Designing a nanobody against a Plesiomonas ProQ/FINO family protein

The target is a ProQ/FINO family protein from Plesiomonas, possibly a single domain of it: MSTKKNAEKRQLARQLLTTLWPELFDFNAPRPLKIGIMDDMLVSAKAQSIPLQLADIRLCLRTYTLRTLYQKSLINGGERFDLNGEPCGIVTPEQQEMAKQTLSNMHKKVKNKQHVNTEQA

The starting nanobody, numbered sequentially along its chain, is: EVQLQASGGGLVQAGGSLRLSCAASGSIYSPPIWAWYRQSPGKERELVAKSIAEYTGYADSVKGRFTISNDAAKNTVDLQMNSLKPEDTAVYYCNALFRRSPDDKGPLDSVWGQGTQVTVSS

Structure prediction before any mutation:
Amino acid sequence: MSTKKNAEKRQLARQLLTTLWPELFDFNAPRPLKIGIMDDMLVSAKAQSIPLQLADIRLCLRTYTLRTLYQKSLINGGERFDLNGEPCGIVTPEQQEMAKQTLSNMHKKVKNKQHVNTEQA
Amino acid sequence: EVQLQASGGGLVQAGGSLRLSCAASGSIYSPPIWAWYRQSPGKERELVAKSIAEYTGYADSVKGRFTISNDAAKNTVDLQMNSLKPEDTAVYYCNALFRRSPDDKGPLDSVWGQGTQVTVSS
Repeated sequence: MSTKKNAEKRQLARQLLTTLWPELFDFNAPRPLKIGIMDDMLVSAKAQSIPLQLADIRLCLRTYTLRTLYQKSLINGGERFDLNGEPCGIVTPEQQEMAKQTLSNMHKKVKNKQHVNTEQA
Repeated sequence: EVQLQASGGGLVQAGGSLRLSCAASGSIYSPPIWAWYRQSPGKERELVAKSIAEYTGYADSVKGRFTISNDAAKNTVDLQMNSLKPEDTAVYYCNALFRRSPDDKGPLDSVWGQGTQVTVSS
């Protein structure tokens, strides 16, 4: 169960990412991100005088990338994209495999939680 | 055209309180990122407080004394300043970063209010 602070953090991440870098971030149709994009985000924020700290950016990226749709975008593979929405690399086969494992682990955690609740009923 | 109107400054004795307010007029597509800055003579403008939705942050020099708040319905941001010190004497500026429309993909627009003088006498 999410706490109020966790829900607020997710709302912040959605608002910040889609407002600040709309050419890249789309929670409904995510694309693989550039390796090292966190550094680019920090540079971009400083250039625009946006009062964000590194911790804020890290939280937003964790929120964005630890979602099923994002992991599926890695599994599908293809190009990675920078803050301007331009291609800048690829998802390697090894990275695709890691994403499959990550998604599988996310599904196992949800299934185990539902299984425990059902047996206790 | 988006404009910011700031108010609430003035002269106050050390230990006193003031509340600054800043209101945006005009069309804003996204909720603004709000900030209060201040500038003393001979010094660079410094960030005092920021408000991004429900997330807030403060300069170390004002933590525990200043509180930023926003009202999305009114498109306003306030800065409550308590336990004021002579070192808080400065011109205070509000700033909003925002987008004008959903089609706007470039850098955020930035608008500044006119400065408001806060003077804290010892």

None of these binders has been made or tested, so every structure and outcome is a prediction.

What does S30Q do in the binder's CDR1, where serine has no steady contact with the target? Predicted binding is about the same, and the starting design remains the current lead. The longer glutamine reaches target T19 with a hydrogen bond, which may only replace bonds both groups could make with water.

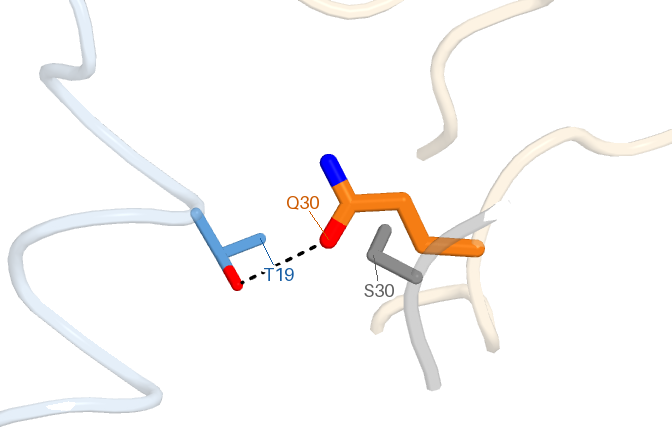
S30Q is shown beside target T19, with the old side chain in gray, the new one in orange and the target in blue. Dashes in these pictures mark polar contacts in a single prediction; the text goes by what most predictions agree on, which may be fewer bonds.

Binder I52, in CDR2, rests against target L16 and L52, so how does I52K fare? It is predicted to bind far worse and is dropped. No reliable pose emerges, probably because a charged lysine is costly to bury against leucines.

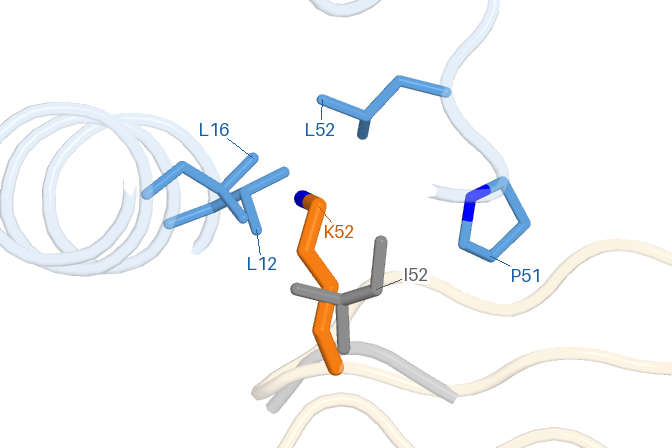
I52K is laid onto the earlier design's pose, near target L12, L16, P51 and L52.

What about Y55N, which replaces a CDR2 tyrosine that touches target L12 and D56 and hydrogen-bonds to the latter? The calculation strongly disfavors it, so tyrosine stays. The variant cannot be placed with confidence. Asparagine may be too short to cover the surface that the ring spans in this pose.

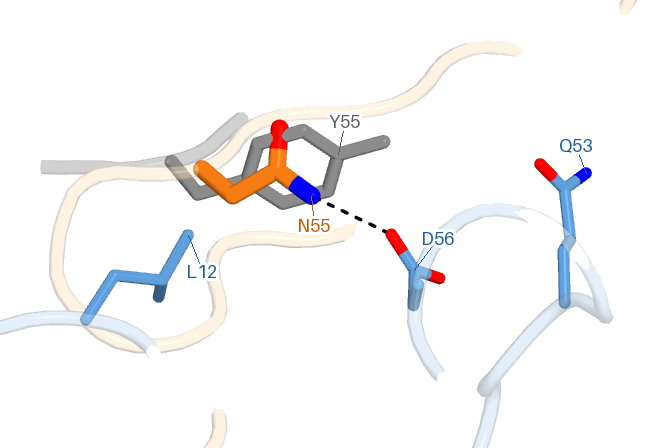
Y55N is shown with target L12, Q53 and D56.

In CDR3, binder K105 lies against target P22 and E23; what follows from K105W? The mutation is predicted to destabilize the complex greatly and is discarded. Its contacts are uncertain, but a rigid, bulky ring may suit this loop less than a flexible lysine, whose charge could complement target E23.

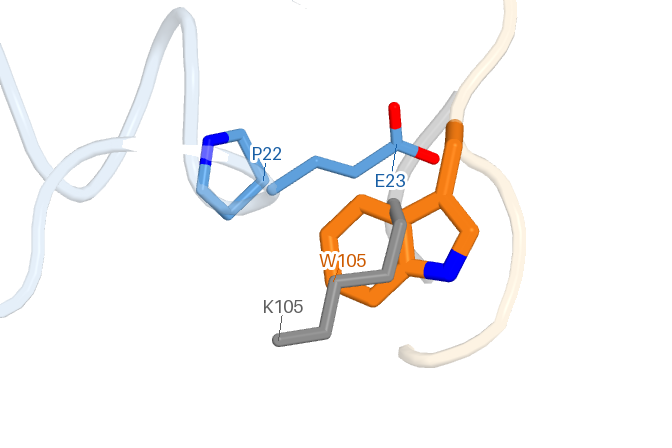
K105W appears beside target P22 and E23.

How does the complex respond to L97W, at a CDR3 leucine that touches target I50? This variant is predicted to bind better and becomes the current lead. Tryptophan spreads across target S49, I50 and P51 and hydrogen-bonds to the backbone of target Q48, which plausibly accounts for the gain in this pose. Nearby, binder I33 moves from target P51 to I50, and binder L108 from target I50 to T19.

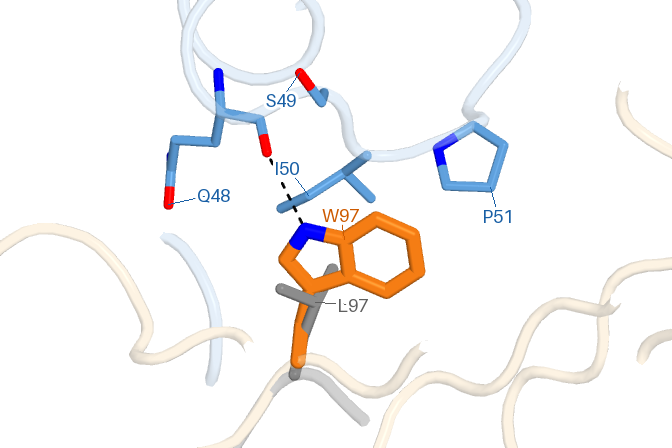
L97W is shown with target Q48, S49, I50 and P51.

Binder R99, in CDR3, now hydrogen-bonds to the backbone of target T19 and L20 and leans on P22, so what does R99E bring? Predicted binding is far worse, and arginine is retained. There is no dependable pose to inspect. Arginine can donate hydrogen bonds to backbone carbonyls, whereas the shorter, negative glutamate cannot, a likely cause of the loss.

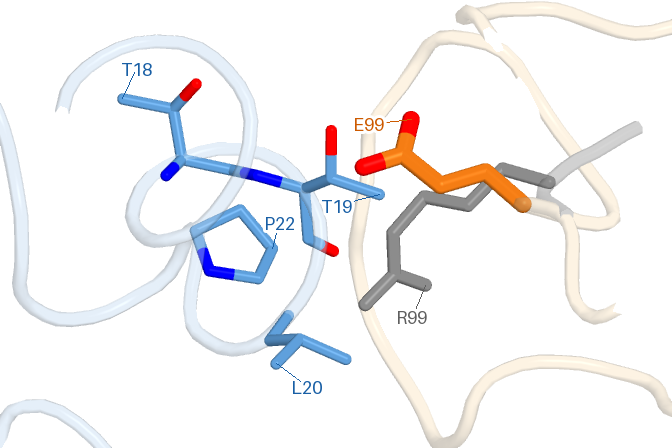
R99E is laid onto the earlier design's pose, near target T18, T19, L20 and P22.

What happens when W97E replaces the tryptophan lying along target Q48 to P51? The calculation favors it, making this the current lead. Glutamate has no steady target contact, and the pose shifts. Binder K50, in CDR2, gives up its salt bridge to target D56 and its hydrogen bond to the P51 backbone, instead bonding to the backbone of target Q48 and touching S49 and I50. The binder's framework residue L47 leaves target P51. The benefit may come from this rearrangement, though the contacts alone do not explain it.

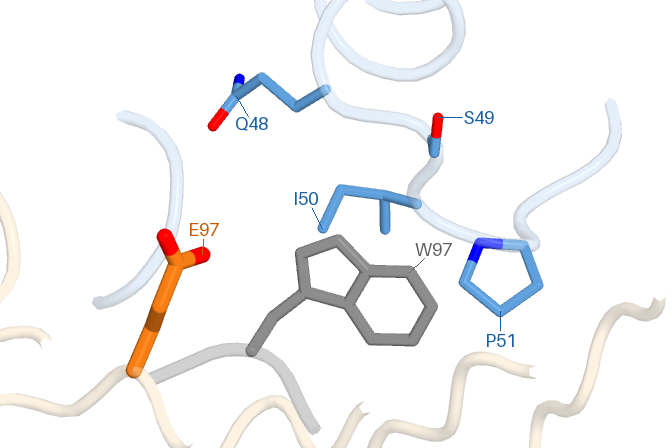
W97E is shown with target Q48, S49, I50 and P51.

With binder S30 now against target T19, and binder Y55 against target L16, P51, L52 and D56, what does S30G+Y55E do? The calculation has no clear preference, so neither mutation is kept. Glycine only grazes target Q15, while glutamate touches target P51 and D56, bringing like charges close. Binder Y29, P31 and I52 gain contacts with target Q15, L12 and P51, respectively, which may offset the repulsion and the missing ring.

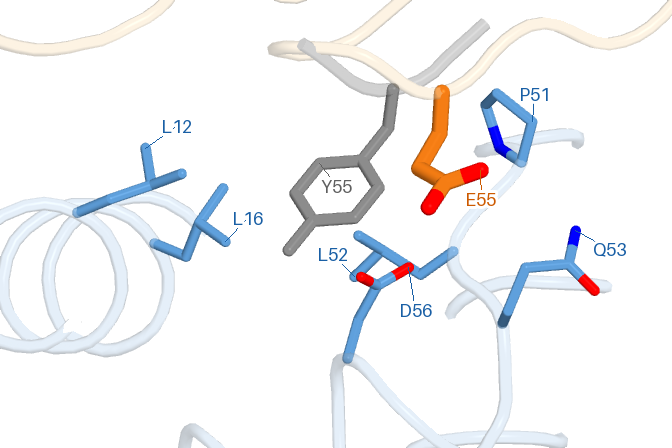
Y55E appears with target L12, L16, P51, L52, Q53 and D56.

How does P31I+Y55F fare, changing that same tyrosine along with a CDR1 proline that touches target Q15? The pair is predicted to stabilize the complex and becomes the current lead. Isoleucine touches target Q15 and L16, phenylalanine covers target L12, P51, L52 and D56, and binder I52 gains target P51. A better fit to this leucine-rich surface is a plausible reason, but the round cannot separate the two mutations.

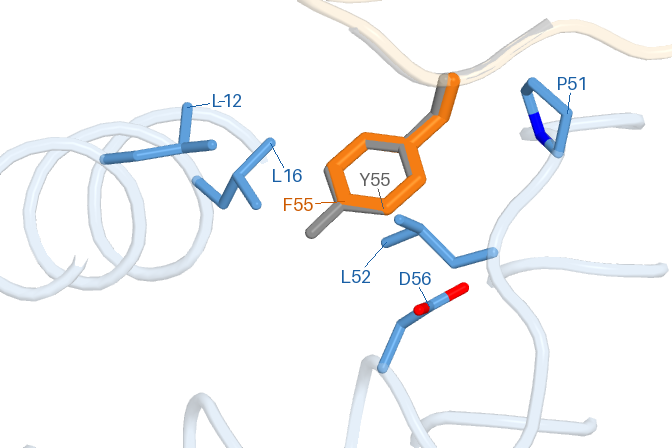
Y55F is shown with target L12, L16, P51, L52 and D56.

Binder S51, in CDR2, only brushes target P51; what is the effect of S51Y? It is strongly disfavored by the calculation and is left behind. Tyrosine finds no steady partner on the target, although binder E54 gains target L12 and binder F55 gains target K9 and L16. These contacts do not explain the loss; perhaps the large ring strains the binder's own loop.

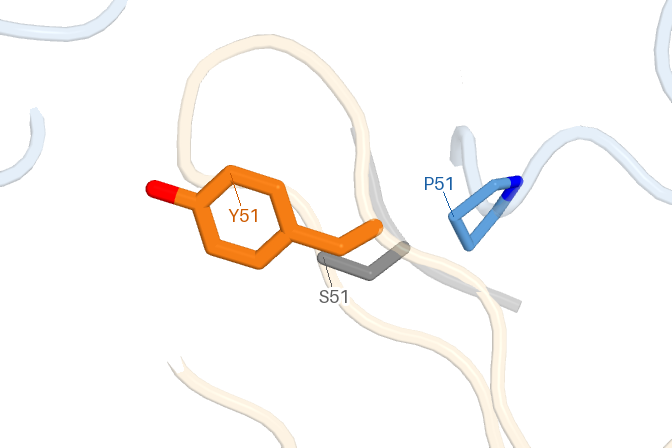
Binder mutation S51Y is shown beside target P51.

What comes of I33V, at a CDR1 isoleucine that sits against target I50? The variant is predicted to bind far worse, and the current lead stands. No trustworthy pose is found. Valine is just one carbon smaller, which suggests that this hydrophobic contact depends on a close fit.

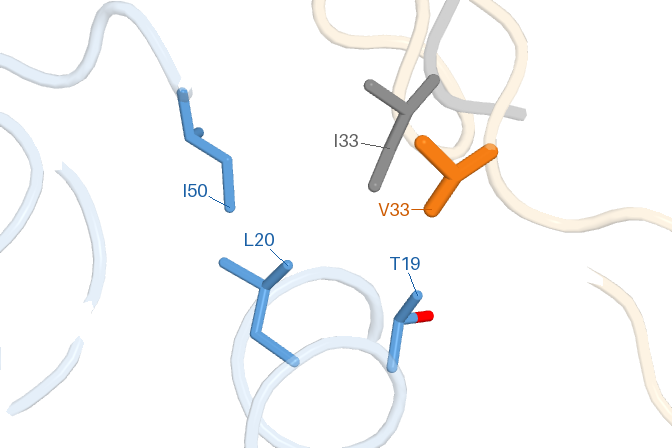
I33V appears with target T19, L20 and I50.

And I33F+R99K, which changes that isoleucine together with the arginine that touches target T19 and P22 and bonds to the T19 backbone? A large destabilization is predicted, so both mutations are dropped. The binder's placement is uncertain. Phenylalanine might crowd target I50, or lysine might fail to reproduce arginine's hydrogen-bond geometry, and either or both could be responsible.

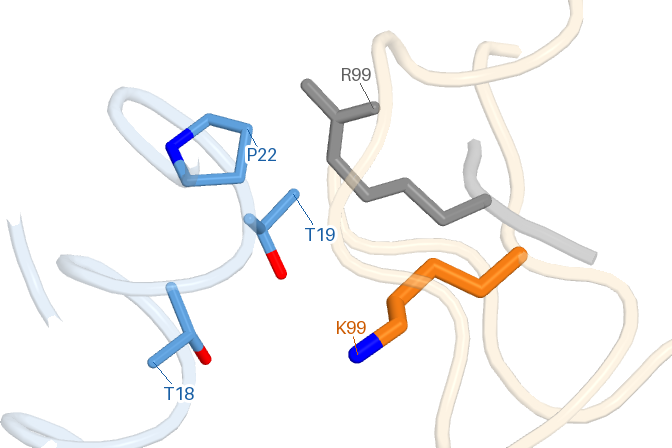
R99K is laid onto the earlier design's pose, near target T18, T19 and P22.

Binder I31 meets target Q15 and L16, so how does I31L compare? Predicted binding is essentially unchanged, and isoleucine stays. Leucine touches the same target residues, suggesting that this spot accepts either branching pattern in a hydrophobic side chain of this size.

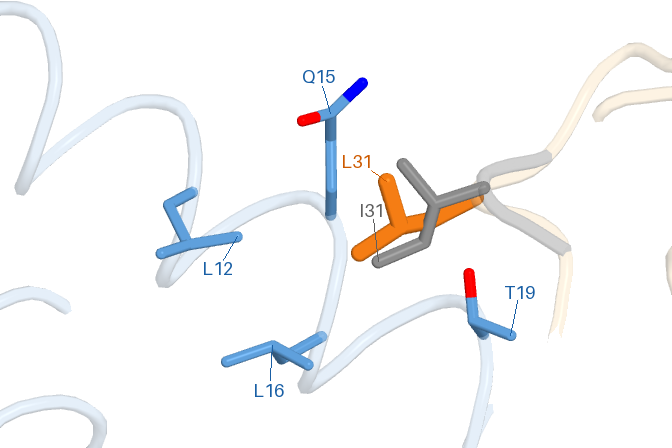
I31L is shown with target L12, Q15, L16 and T19.

What does E54I do at a CDR2 glutamate that only skims target L12? The calculation puts it about level with the current lead, which is retained. Isoleucine lies against target E8, K9 and L12, and binder F55 gains target K9 and L16, but binder I31 loses target L16. The gains and the loss may cancel, since a larger contact area need not improve predicted binding.

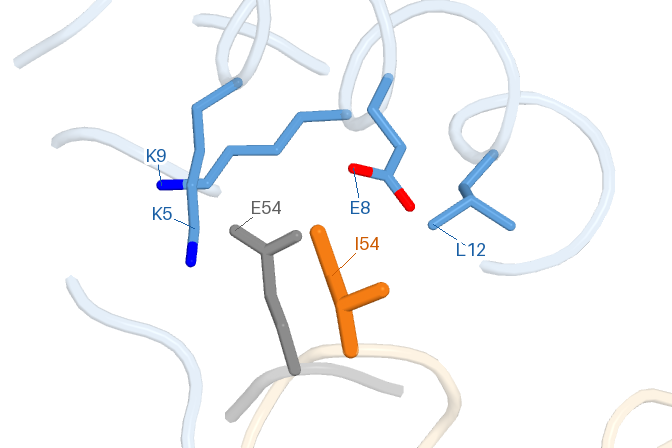
E54I appears with target K5, E8, K9 and L12.

Binder I52 now touches target L16 and P51; what is the result of I52L? It is neither favored nor disfavored by the calculation and is not carried forward. Leucine keeps target L16 and exchanges P51 for L20, while binder E54 settles against target L12. Set beside I52K, this suggests that hydrophobic character matters more here than exact branching.

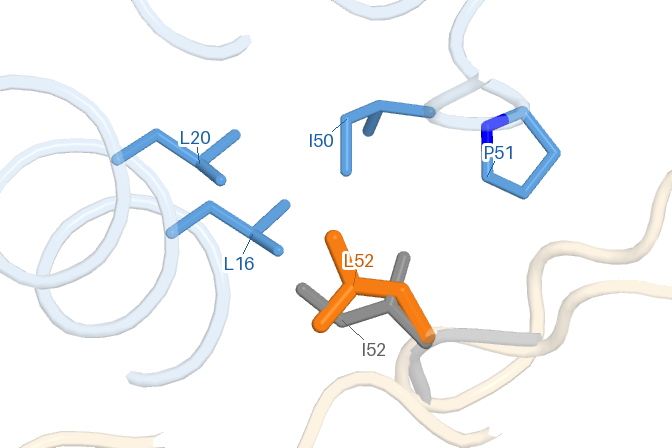
I52L is shown with target L16, L20, I50 and P51.

How does K105Y play out, with the binder's lysine still resting on target P22? Binding is predicted to be far worse, so lysine remains. The binder takes a different pose, with tyrosine against target M38, L61, R62 and T65. Together with K105W, this suggests that the original site accommodates a large aromatic side chain poorly at this position.

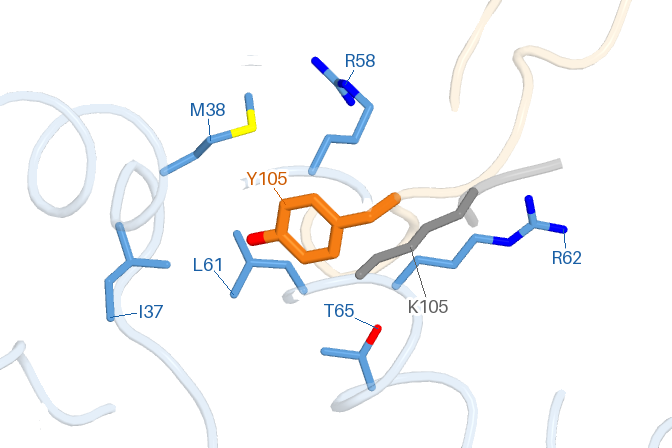
K105Y is shown with the old binder laid onto the new pose, near target I37, M38, R58, L61, R62 and T65.

What about I52M+L108E, changing the isoleucine on target L16 and P51 and a CDR3 leucine in light contact with target T19? The calculation strongly disfavors the pair, and the current lead is unchanged. No pose is reliable enough to show new contacts. Flexible methionine may fit less snugly, or glutamate may put a charge near a hydrophobic surface, but neither mutation is tried alone.

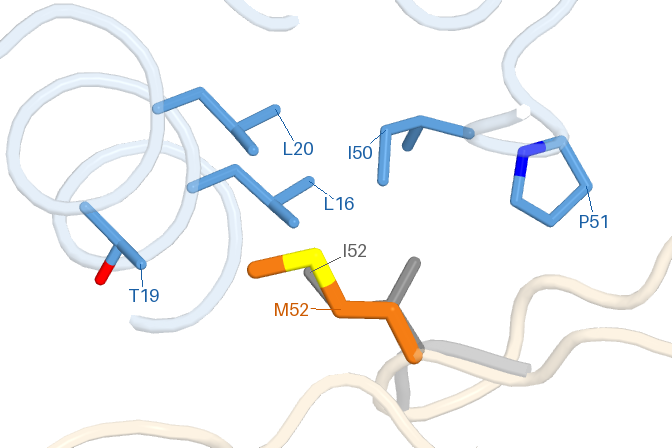
I52M appears with target L16, T19, L20, I50 and P51.

The best design overall carries P31I+Y55F+L97E relative to the start. It is predicted to bind far better than the starting nanobody, and its interface is modelled with confidence.

Its sequence is: EVQLQASGGGLVQAGGSLRLSCAASGSIYSIPIWAWYRQSPGKERELVAKSIAEFTGYADSVKGRFTISNDAAKNTVDLQMNSLKPEDTAVYYCNAEFRRSPDDKGPLDSVWGQGTQVTVSS

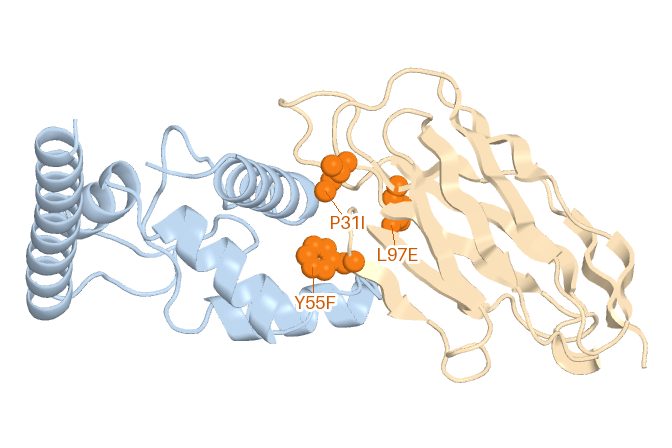
The whole final complex is shown with the target in pale blue, the binder in pale orange and the side chains that differ from the start as orange spheres.

For this target, the predictions favor hydrophobic side chains over the helix bearing L12 and L16 and the loop from I50 to L52. On the binder, that means isoleucine or leucine at 31 and 52, isoleucine at 33, and phenylalanine at 55, whose benefit is seen only together with P31I. Polar anchors complete the modelled interface: binder K50 and R99 hydrogen-bond to the target backbone at Q48 and T19, respectively, while binder K105 rests on target P22. At binder position 97, glutamate is favored over tryptophan, and tryptophan over leucine, although glutamate has no steady target contact. Added contacts at binder positions 30 and 54 bring no clear predicted gain.

The binder changes to avoid, by these predictions, are lysine at 52, glutamate at 99, the smaller valine at 33 or asparagine at 55, and large aromatic rings at 51 or 105. I33F+R99K and I52M+L108E are also disfavored as pairs, with the share of each mutation unknown.